# A nanobody against a helical face of a plasmid stabilization protein

The starting design is a 123-residue nanobody whose loops lie across a helical face of its target, a plasmid stabilization system protein from Alphaproteobacteria. All structures and outcomes here are computed, and none is measured in a laboratory.

Target sequence: MAFRLTPQAEMDIEEIASFIAVDSPSAAAGWYEKMLRRCRRLGEMPGLGVSRPEVRGGLRSLAAGNSLILYRQAADGAAEIVRVVHGARKWQDLLDG

Starting nanobody: QLQLVESGGGLVQAGGSLRLSCTASGFTPSMGWFRQGPGKEREFVASISRTGGTTYYADSVKGRFTISRDNAKNTLYLQMNSLKSEDTAVYYCAAIRFRRGYPYMRPSDVIYWGKGTRVTVSS

Here is the predicted structure of the unmutated complex.
Amino acid sequence: MAFRLTPQAEMDIEEIASFIAVDSPSAAAGWYEKMLRRCRRLGEMPGLGVSRPEVRGGLRSLAAGNSLILYRQAADGAAEIVRVVHGARKWQDLLDG
Amino acid sequence: QLQLVESGGGLVQAGGSLRLSCTASGFTPSMGWFRQGPGKEREFVASISRTGGTTYYADSVKGRFTISRDNAKNTLYLQMNSLKSEDTAVYYCAAIRFRRGYPYMRPSDVIYWGKGTRVTVSS
């Protein structure tokens, strides 16, 4: 199955990649490529991550280096990437809705 | 350490078209075009997200200019149609720090600037 990004997740990825690129375009490239590979794997294997019912029913997470991918399996079977969080910040506050 | 090199500038008559290109030496996040006319401040023209899914245009060019990118070639494009004499400027390619909620990019949002390419529109 495929994956898709919510507008929020797309913006998260853009913000993180551009932040890393300030110091190192090559590090940003590595991060971006790894992130897309992880998202693609979630499309192939939606059960790969950890269930997070304590936050929201149906929500799952997958660690990707220093980043966390928050996703769900959409009704059509695709992996829907809801948010991408970088570092050890409190990501629970990012799910308003 | 990222290098941005513009090309495609030149002399064109009003009503004409030009296509600018910008080749990056490496990975680029959001990208954009700025321009500086004679005696003016550098101003925003257009921007595009890395995925190409989000674009913004200055009101003065909306409907006439189209920004696009080809990430496989590390290249940013600006198709300029229906050119006017007021479009005369040096055009700069830029790699931009993306911050949501700011659709108009300012020069202070730029991480890396290109060298510029001159566009002259004669009447």
């Amino acid at each position: 199955m495929a994956f898709r990004l919510t507008p929020q997740a797309e913006m998260d990825i853009e913000e993180i990649a551009s932040f890393i690129a300030v110091d190192s375009p090559s590090a940003a490239a590595g991060w971006y490529e790894k992130m897309l590979r992880r998202c693609r794997r979630l499309g192939e294997m939606p059960g790969l991550g950890v269930s997070r019912p304590e936050v929201r029913g149906g929500l799952r997470s997958l660690a990707a280096g220093n980043s966390l991918i928050l996703y769900r399996q959409a009704a059509d079977g695709a992996a829907e990437i809801v948010r991408v969080v970088h570092g050890a910040r409190k990501w629970q506050d990012l799910l308003d809705g | 350490q990222l290098q941005l090199v513009e090309s495609g500038g030149g002399l064109v008559q009003a009503g004409g078209s030009l296509r600018l290109s910008c080749t990056a030496s490496g990975f680029t996040p959001s990208m954009g075009w700025f321009r500086q006319g004679p005696g003016k401040e550098r101003e925003f023209v257009a921007s595009i997200s890395r995925t190409g899914g989000t674009t913004y245009y200055a009101d003065s060019v909306k409907g006439r200019f189209t920004i696009s990118r080809d990430n496989a070639k590390n290249t940013l494009y600006l198709q300029m149609n229906s050119l006017k004499s007021e479009d005369t400027a040096v055009y700069y390619c830029a790699a931009i720090r993306f911050r949501r909620g700011y659709p108009y990019m300012r020069p202070s949002d730029v991480i890396y600037w290109g060298k510029g390419t001159r566009v002259t529109v004669s009447s």

Numbering is sequential along each chain and follows no antibody scheme. In the nanobody's first loop, F27 rests on a nonpolar patch formed by target A17, A28, A29 and Y32. In the second, R50 lies against target Y32 and hydrogen bonds through its backbone to target E14. In the third, F98 covers target M11, E14 and E15, while R100 forms salt bridges with target D12 and E15. Each trial makes one or more swaps in the baseline, the best nanobody so far.

## The surface around target M11 and E15

Trial 1, F98I, leaves predicted binding about the same, and the baseline stands. Isoleucine still touches target M11 but gives up the packing on target E14 and E15 and a backbone hydrogen bond to target S18. Binder R97 now lies against that serine, which may compensate.

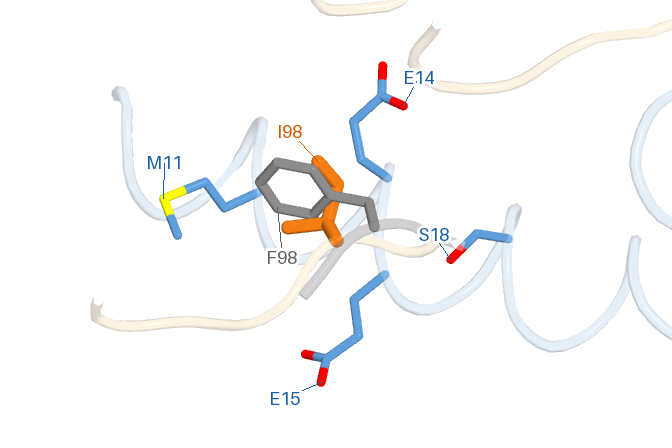
F98I beside target M11, E14, E15 and S18, with the old side chain gray, the new one orange and target residues blue. Each close-up shows one of several predicted models, with close polar atoms joined by dashes; the discussion ignores those that don't recur across predictions.

Trial 2, T51Q/F98L, comes out level in the prediction and is not kept. Leucine likewise retains only target M11. Position 51 trades a hydrogen bond to target E10 for one to target Y32, while binder S49 and T54 take over bonding to the glutamate, so gains may balance losses.

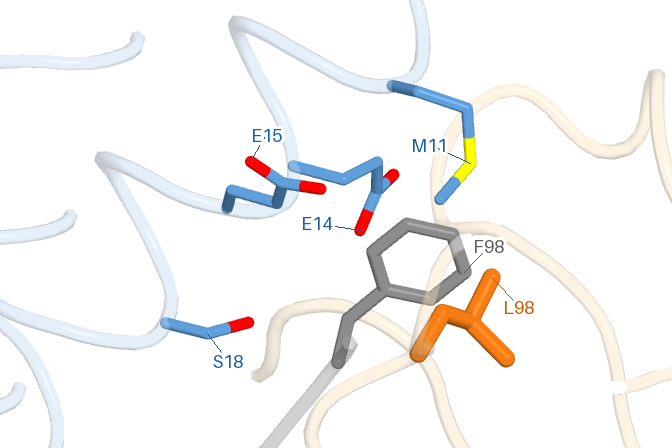
F98L beside target M11, E14, E15 and S18.

Trial 3, R50Y/R100L, is a poorer predicted binder. The variant cannot be placed reliably on the target, so its contacts are unknown. Leucine cannot reproduce the salt bridges of binder R100 or its hydrogen bond to target Q8, but replacing binder R50 could equally be responsible.

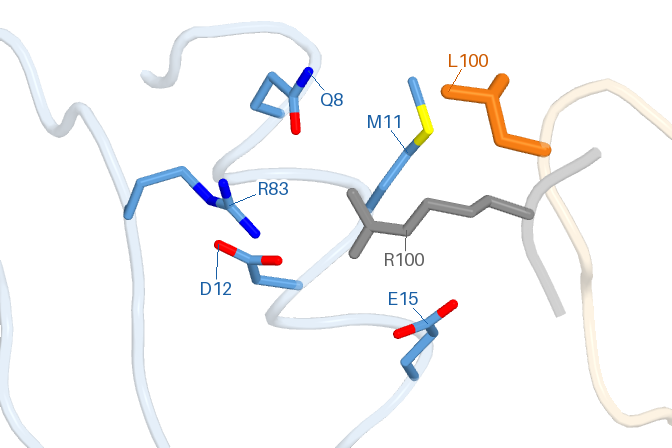
R100L, with the variant laid onto the earlier design's pose, beside target Q8, M11, D12, E15 and R83.

## Along the helix from target E10 to V22

Trial 4, S30Y, is predicted to bind more tightly and becomes the baseline. The serine hydrogen bonds to target E14, whereas the tyrosine only grazes it. The benefit may be indirect, since binder P29 gains packing against target A17, and binder R100 against target E15.

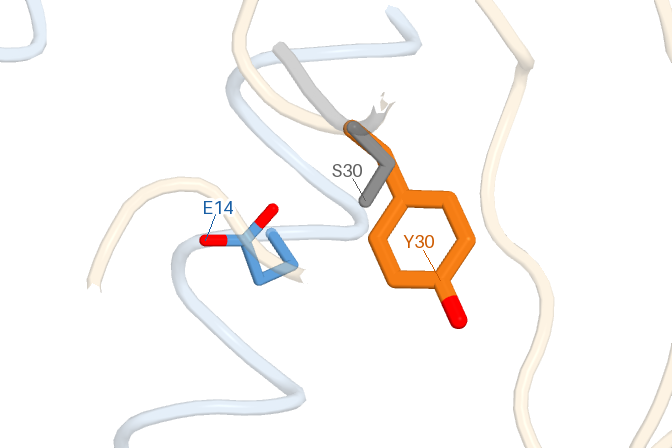
S30Y beside target E14.

Trial 5, I111Y, comes out ahead in the prediction and is carried forward. Isoleucine touches target V22, and tyrosine spans target A21 as well. Binder R97 also reaches the valine, although binder Y112 leaves target P25. A broad ring plausibly suits these small nonpolar side chains.

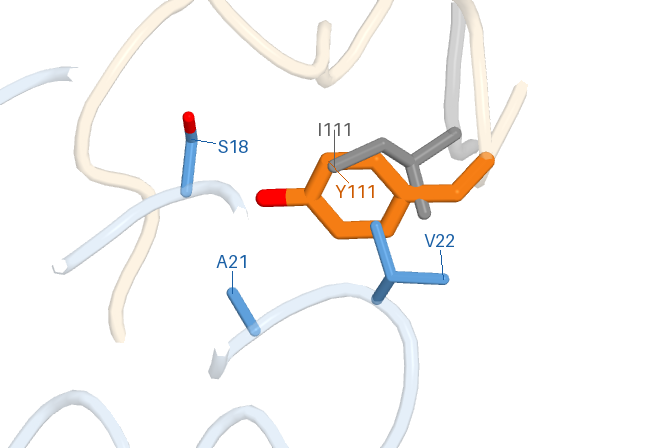
I111Y beside target S18, A21 and V22.

Trial 6, M105P, makes no clear difference to the prediction and is set aside. Neither side chain has a lasting contact with the target. Binder R100 loses its packing and backbone hydrogen bond with target E15, apparently at little cost.

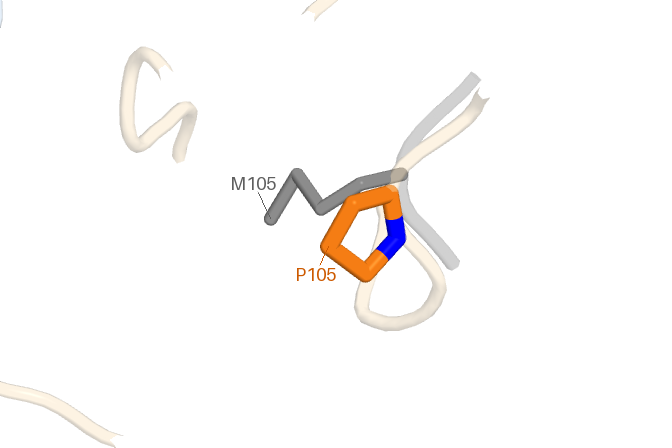
M105P, with no target residue near enough to draw.

Trial 7, G53E, ties with the baseline in the prediction and is not adopted. Glycine hardly reaches target E10, while glutamate lies against it and binder S49 adds a hydrogen bond to it. Bringing negative charges together may cancel the value of the closer contact.

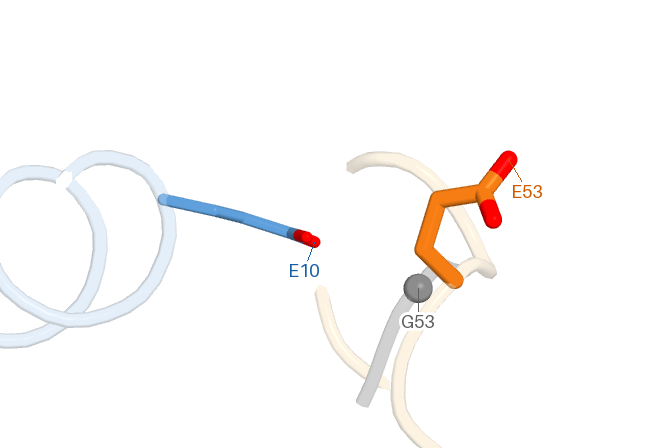
G53E beside target E10.

## The aromatic contacts and their neighbors

Trial 8, F27L, is predicted to bind far more weakly. In the baseline the ring covers target A28, A29 and Y32, but leucine reaches only target A29. Alanines leave a shallow surface next to the tyrosine, and a flat ring probably fits it better than a branched side chain.

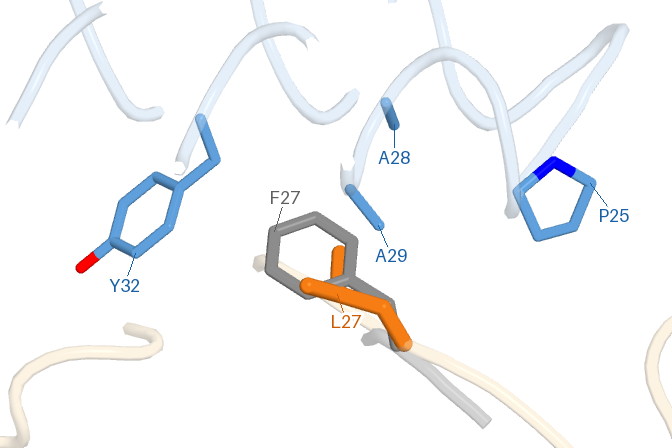
F27L beside target P25, A28, A29 and Y32.

Trial 9, I96D, is computed to be strongly unfavorable. Both residues merely brush target S18, so the contacts do not explain the loss. The isoleucine may support the base of the third loop, where a charge could be hard to accommodate.

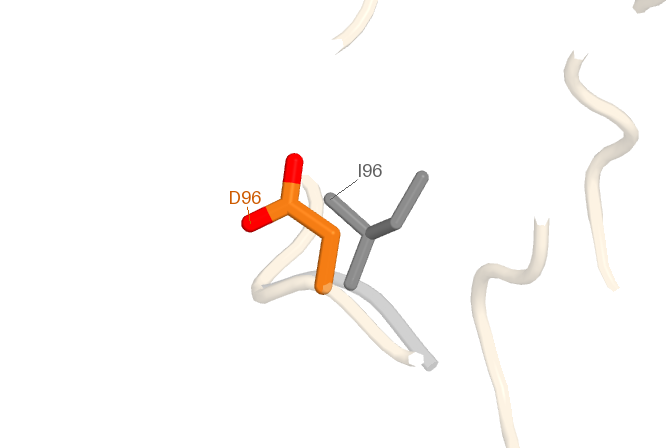
I96D, with no target residue near enough to draw.

Trial 10, S49I/Y102Q/M105P, is a better predicted binder, and all three swaps enter the baseline. Position 49 lies against target E14 before and after, while positions 102 and 105 make no lasting target contact. Binder Y30 gains packing and a backbone hydrogen bond with target E14. Binder R100 loses those same kinds of contact with target E15 but bonds to the backbone of target M11. Isoleucine may better cover the glutamate's nonpolar stem, though this trial cannot apportion the gain.

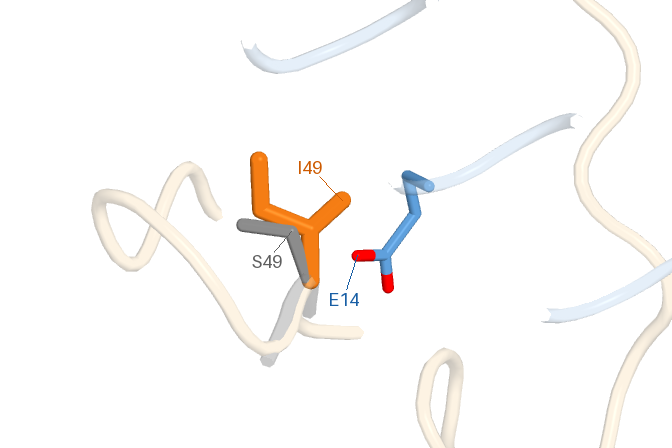
S49I beside target E14.

Trial 11, F27L/T51K/G52R, falls far behind in the prediction. Binder R52 gains a salt bridge with target E10, but position 51 abandons target Y32 for target E10 and E14, and binder Y30 loses its hold on target E14. Leucine this time keeps the ring's partners. Since F27L is also costly alone, it is a likely contributor: touching the same residues need not mean fitting them equally well.

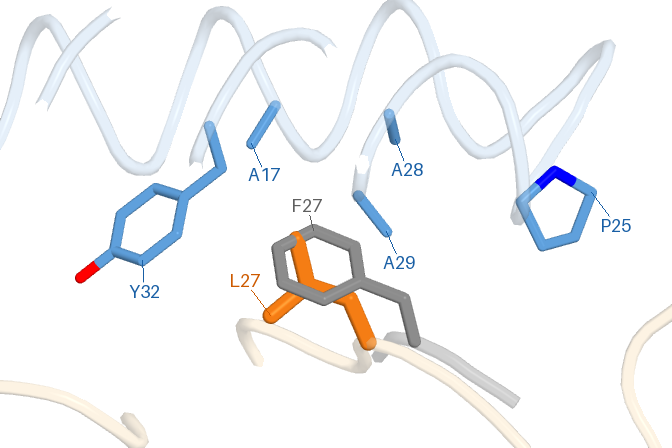
F27L beside target A17, P25, A28, A29 and Y32.

Trial 12, F98W, gives a much poorer predicted binder. Tryptophan keeps the contacts with target M11, E15 and S18, but both it and binder Y30 lose target E14. Smaller residues at 98 also give up that glutamate, without penalty in the starting design, so crowding by the larger ring is a plausible cause.

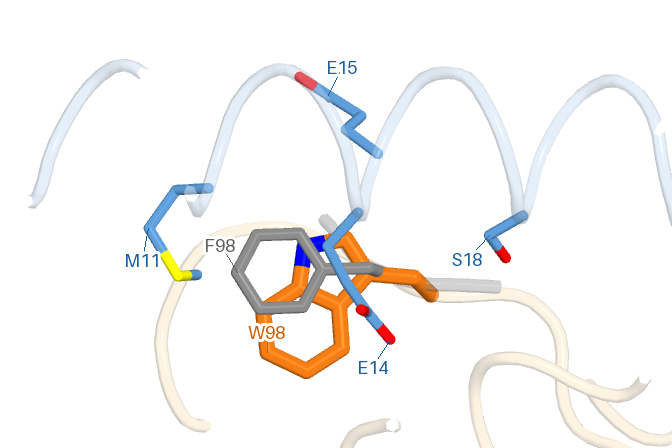
F98W beside target M11, E14, E15 and S18.

Trial 13, R97H, scores below the baseline in the prediction. Histidine retains target F19 and V22 and adds target S18, and binder I49 reaches target E10. However, binder Y30 again parts from target E14, suggesting that a local gain can disturb a neighboring loop.

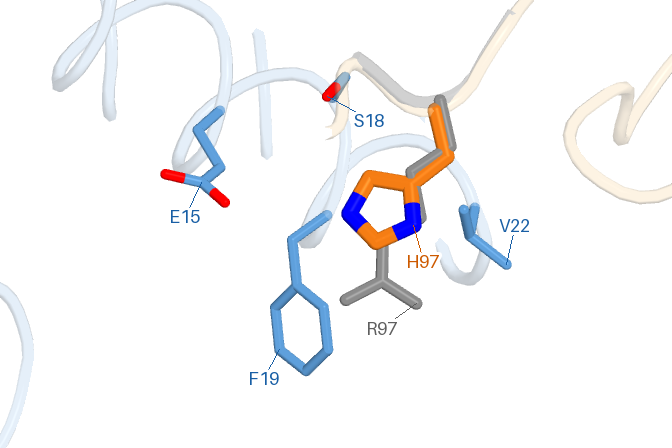
R97H beside target E15, S18, F19 and V22.

## The loops over target E14 to V22

Trial 14, P29A/R100P, is computed to be favorable and becomes the baseline. The binder's new A29 keeps target A17 and S18 but releases target A21. Binder F27 gains target A17, and binder R97 loses target V22. Proline at 100 simply rests on target E15, giving up the salt bridges and the contacts with target M11. It also removes a positive charge near target R83 and may stiffen the loop. Either effect could help, but neither swap is tested alone.

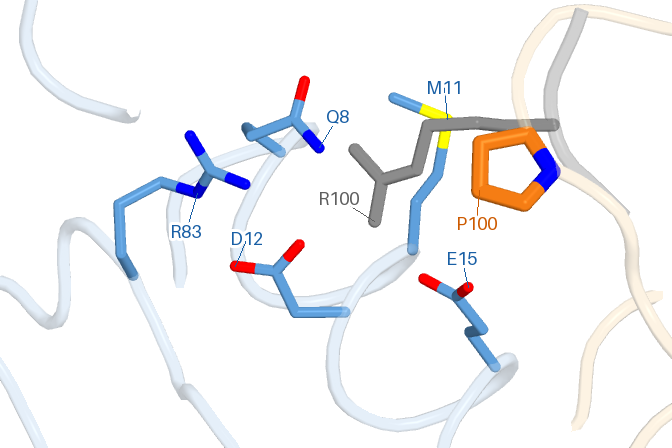
R100P beside target Q8, M11, D12, E15 and R83.

Trial 15, Y30A/I49L/Y111A, is predicted to bind about as well as the baseline, which stays. Binder A30 and L49 preserve the contacts with target E14, including a backbone hydrogen bond that needs no ring. Binder A111 keeps target V22 but loses target A21. New contacts from binder T51 to target E10, I13 and E14 may offset the smaller side chains.

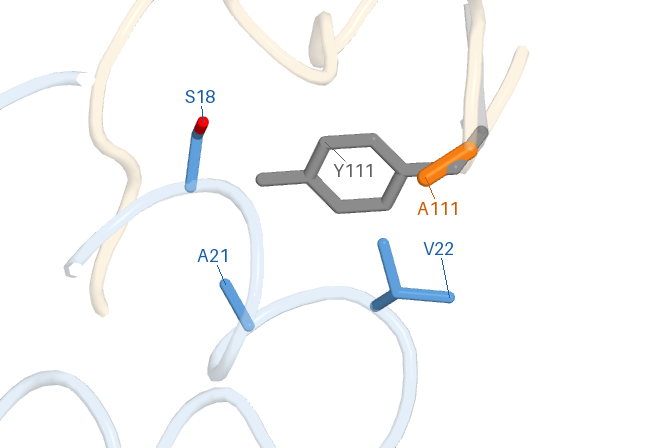
Y111A beside target S18, A21 and V22.

Trial 16, I49S/I96V/Y111I, comes out far behind in the prediction. Each position keeps its partners, but binder F27 loses target A17, and binder T51 shifts its hydrogen bond from target Y32 to target E10. Two of the swaps undo changes adopted earlier, and all three reduce bulk, which may alter how the loops sit.

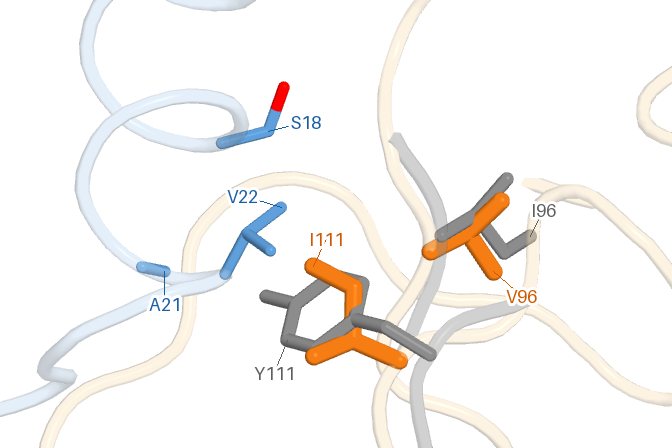
Y111I and I96V with target S18, A21 and V22.

## The side facing target Y32 and E14

Trial 17, F27Y, is predicted to bind more weakly. Tyrosine covers the same patch of target A17, A28, A29 and Y32, while the hydrogen bond of binder T51 again moves to target E10. The added hydroxyl may be poorly suited to this largely nonpolar site.

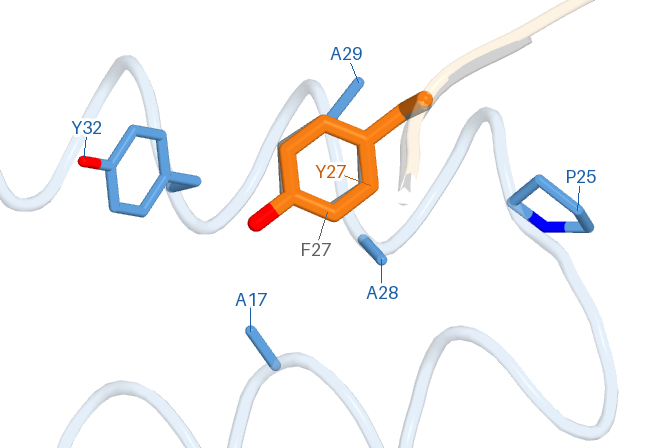
F27Y beside target A17, P25, A28, A29 and Y32.

Trial 18, R50S, scores far below the baseline in the prediction. Serine keeps the arginine's contacts and even adds hydrogen bonds to target E14 and Y32, although binder T51 loses its bond to that tyrosine. The contacts hardly explain so large a drop. Arginine's length, or its positive charge near an acidic surface, may matter more than the added bonds.

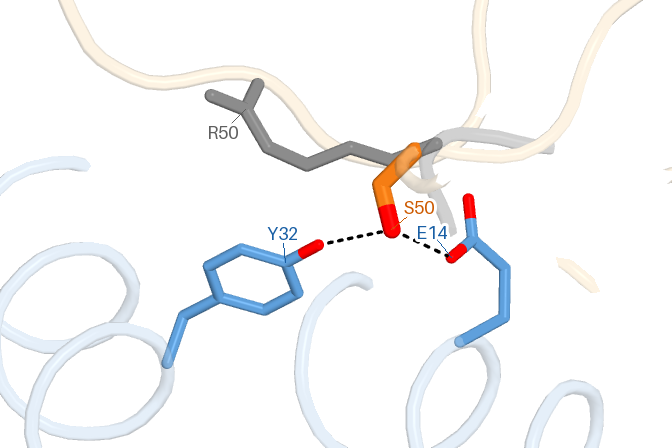
R50S beside target E14 and Y32.

Trial 19, I49S, is a poorer predicted binder. Serine still touches target E14, but binder F27 loses target A17 and binder T51 loses its hydrogen bond to target Y32. This reversal isolates one swap from trial 10 and suggests that nonpolar bulk at 49 helps seat the neighboring residues.

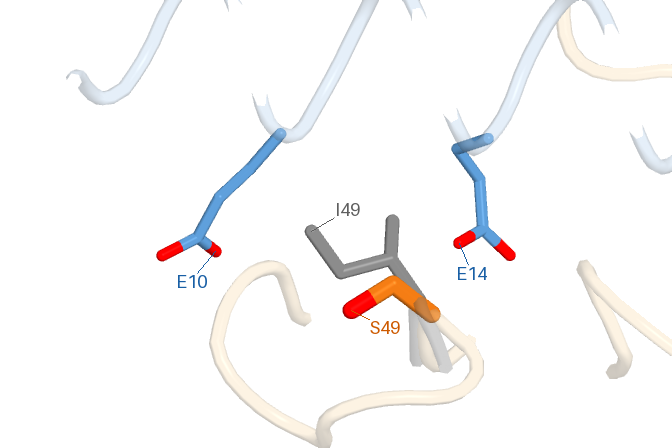
I49S beside target E10 and E14.

## The whole interface

The best design is the baseline set in trial 14. It carries P29A/S30Y/S49I/R100P/Y102Q/M105P/I111Y and is a far better predicted binder than the start, with an interface modelled with confidence.

Final nanobody: QLQLVESGGGLVQAGGSLRLSCTASGFTAYMGWFRQGPGKEREFVASIIRTGGTTYYADSVKGRFTISRDNAKNTLYLQMNSLKSEDTAVYYCAAIRFRPGQPYPRPSDVYYWGKGTRVTVSS

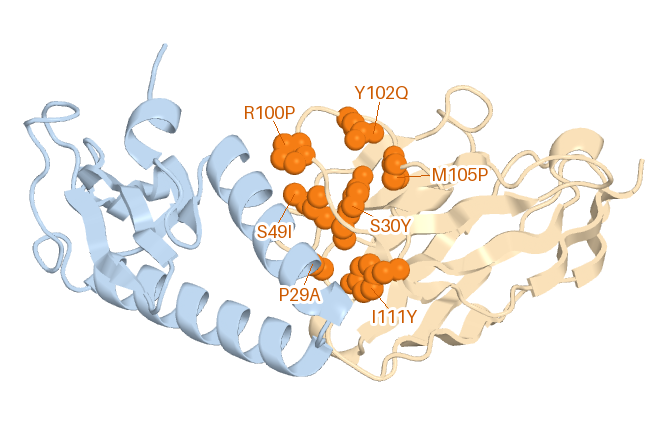
The final complex, with the target pale blue, the binder pale orange and side chains that differ from the start as orange spheres.

The predictions favor phenylalanine at binder position 27, over the target's alanines and Y32, and arginine at 50. They favor surrounding target E14 with backbone hydrogen bonds from binder positions 30 and 50 and a branched nonpolar residue at 49. Binder T51 bonds to target Y32, a link missing from several poorer variants. In the third loop, binder F98 covers target M11, E14 and E15, binder R97 meets target F19, and binder Y111 spans target A21 and V22. Tyrosines at binder positions 30 and 111 each help when introduced, though alanines are tolerated together with I49L. Salt bridges from position 100 are dispensable when proline there accompanies P29A.

The predictions disfavor leucine or tyrosine at 27, serine at 49 or 50, aspartate at 96, histidine at 97 and tryptophan at 98. On this helical face, they tend to reward well-fitted packing more than an extra hydrogen bond or salt bridge.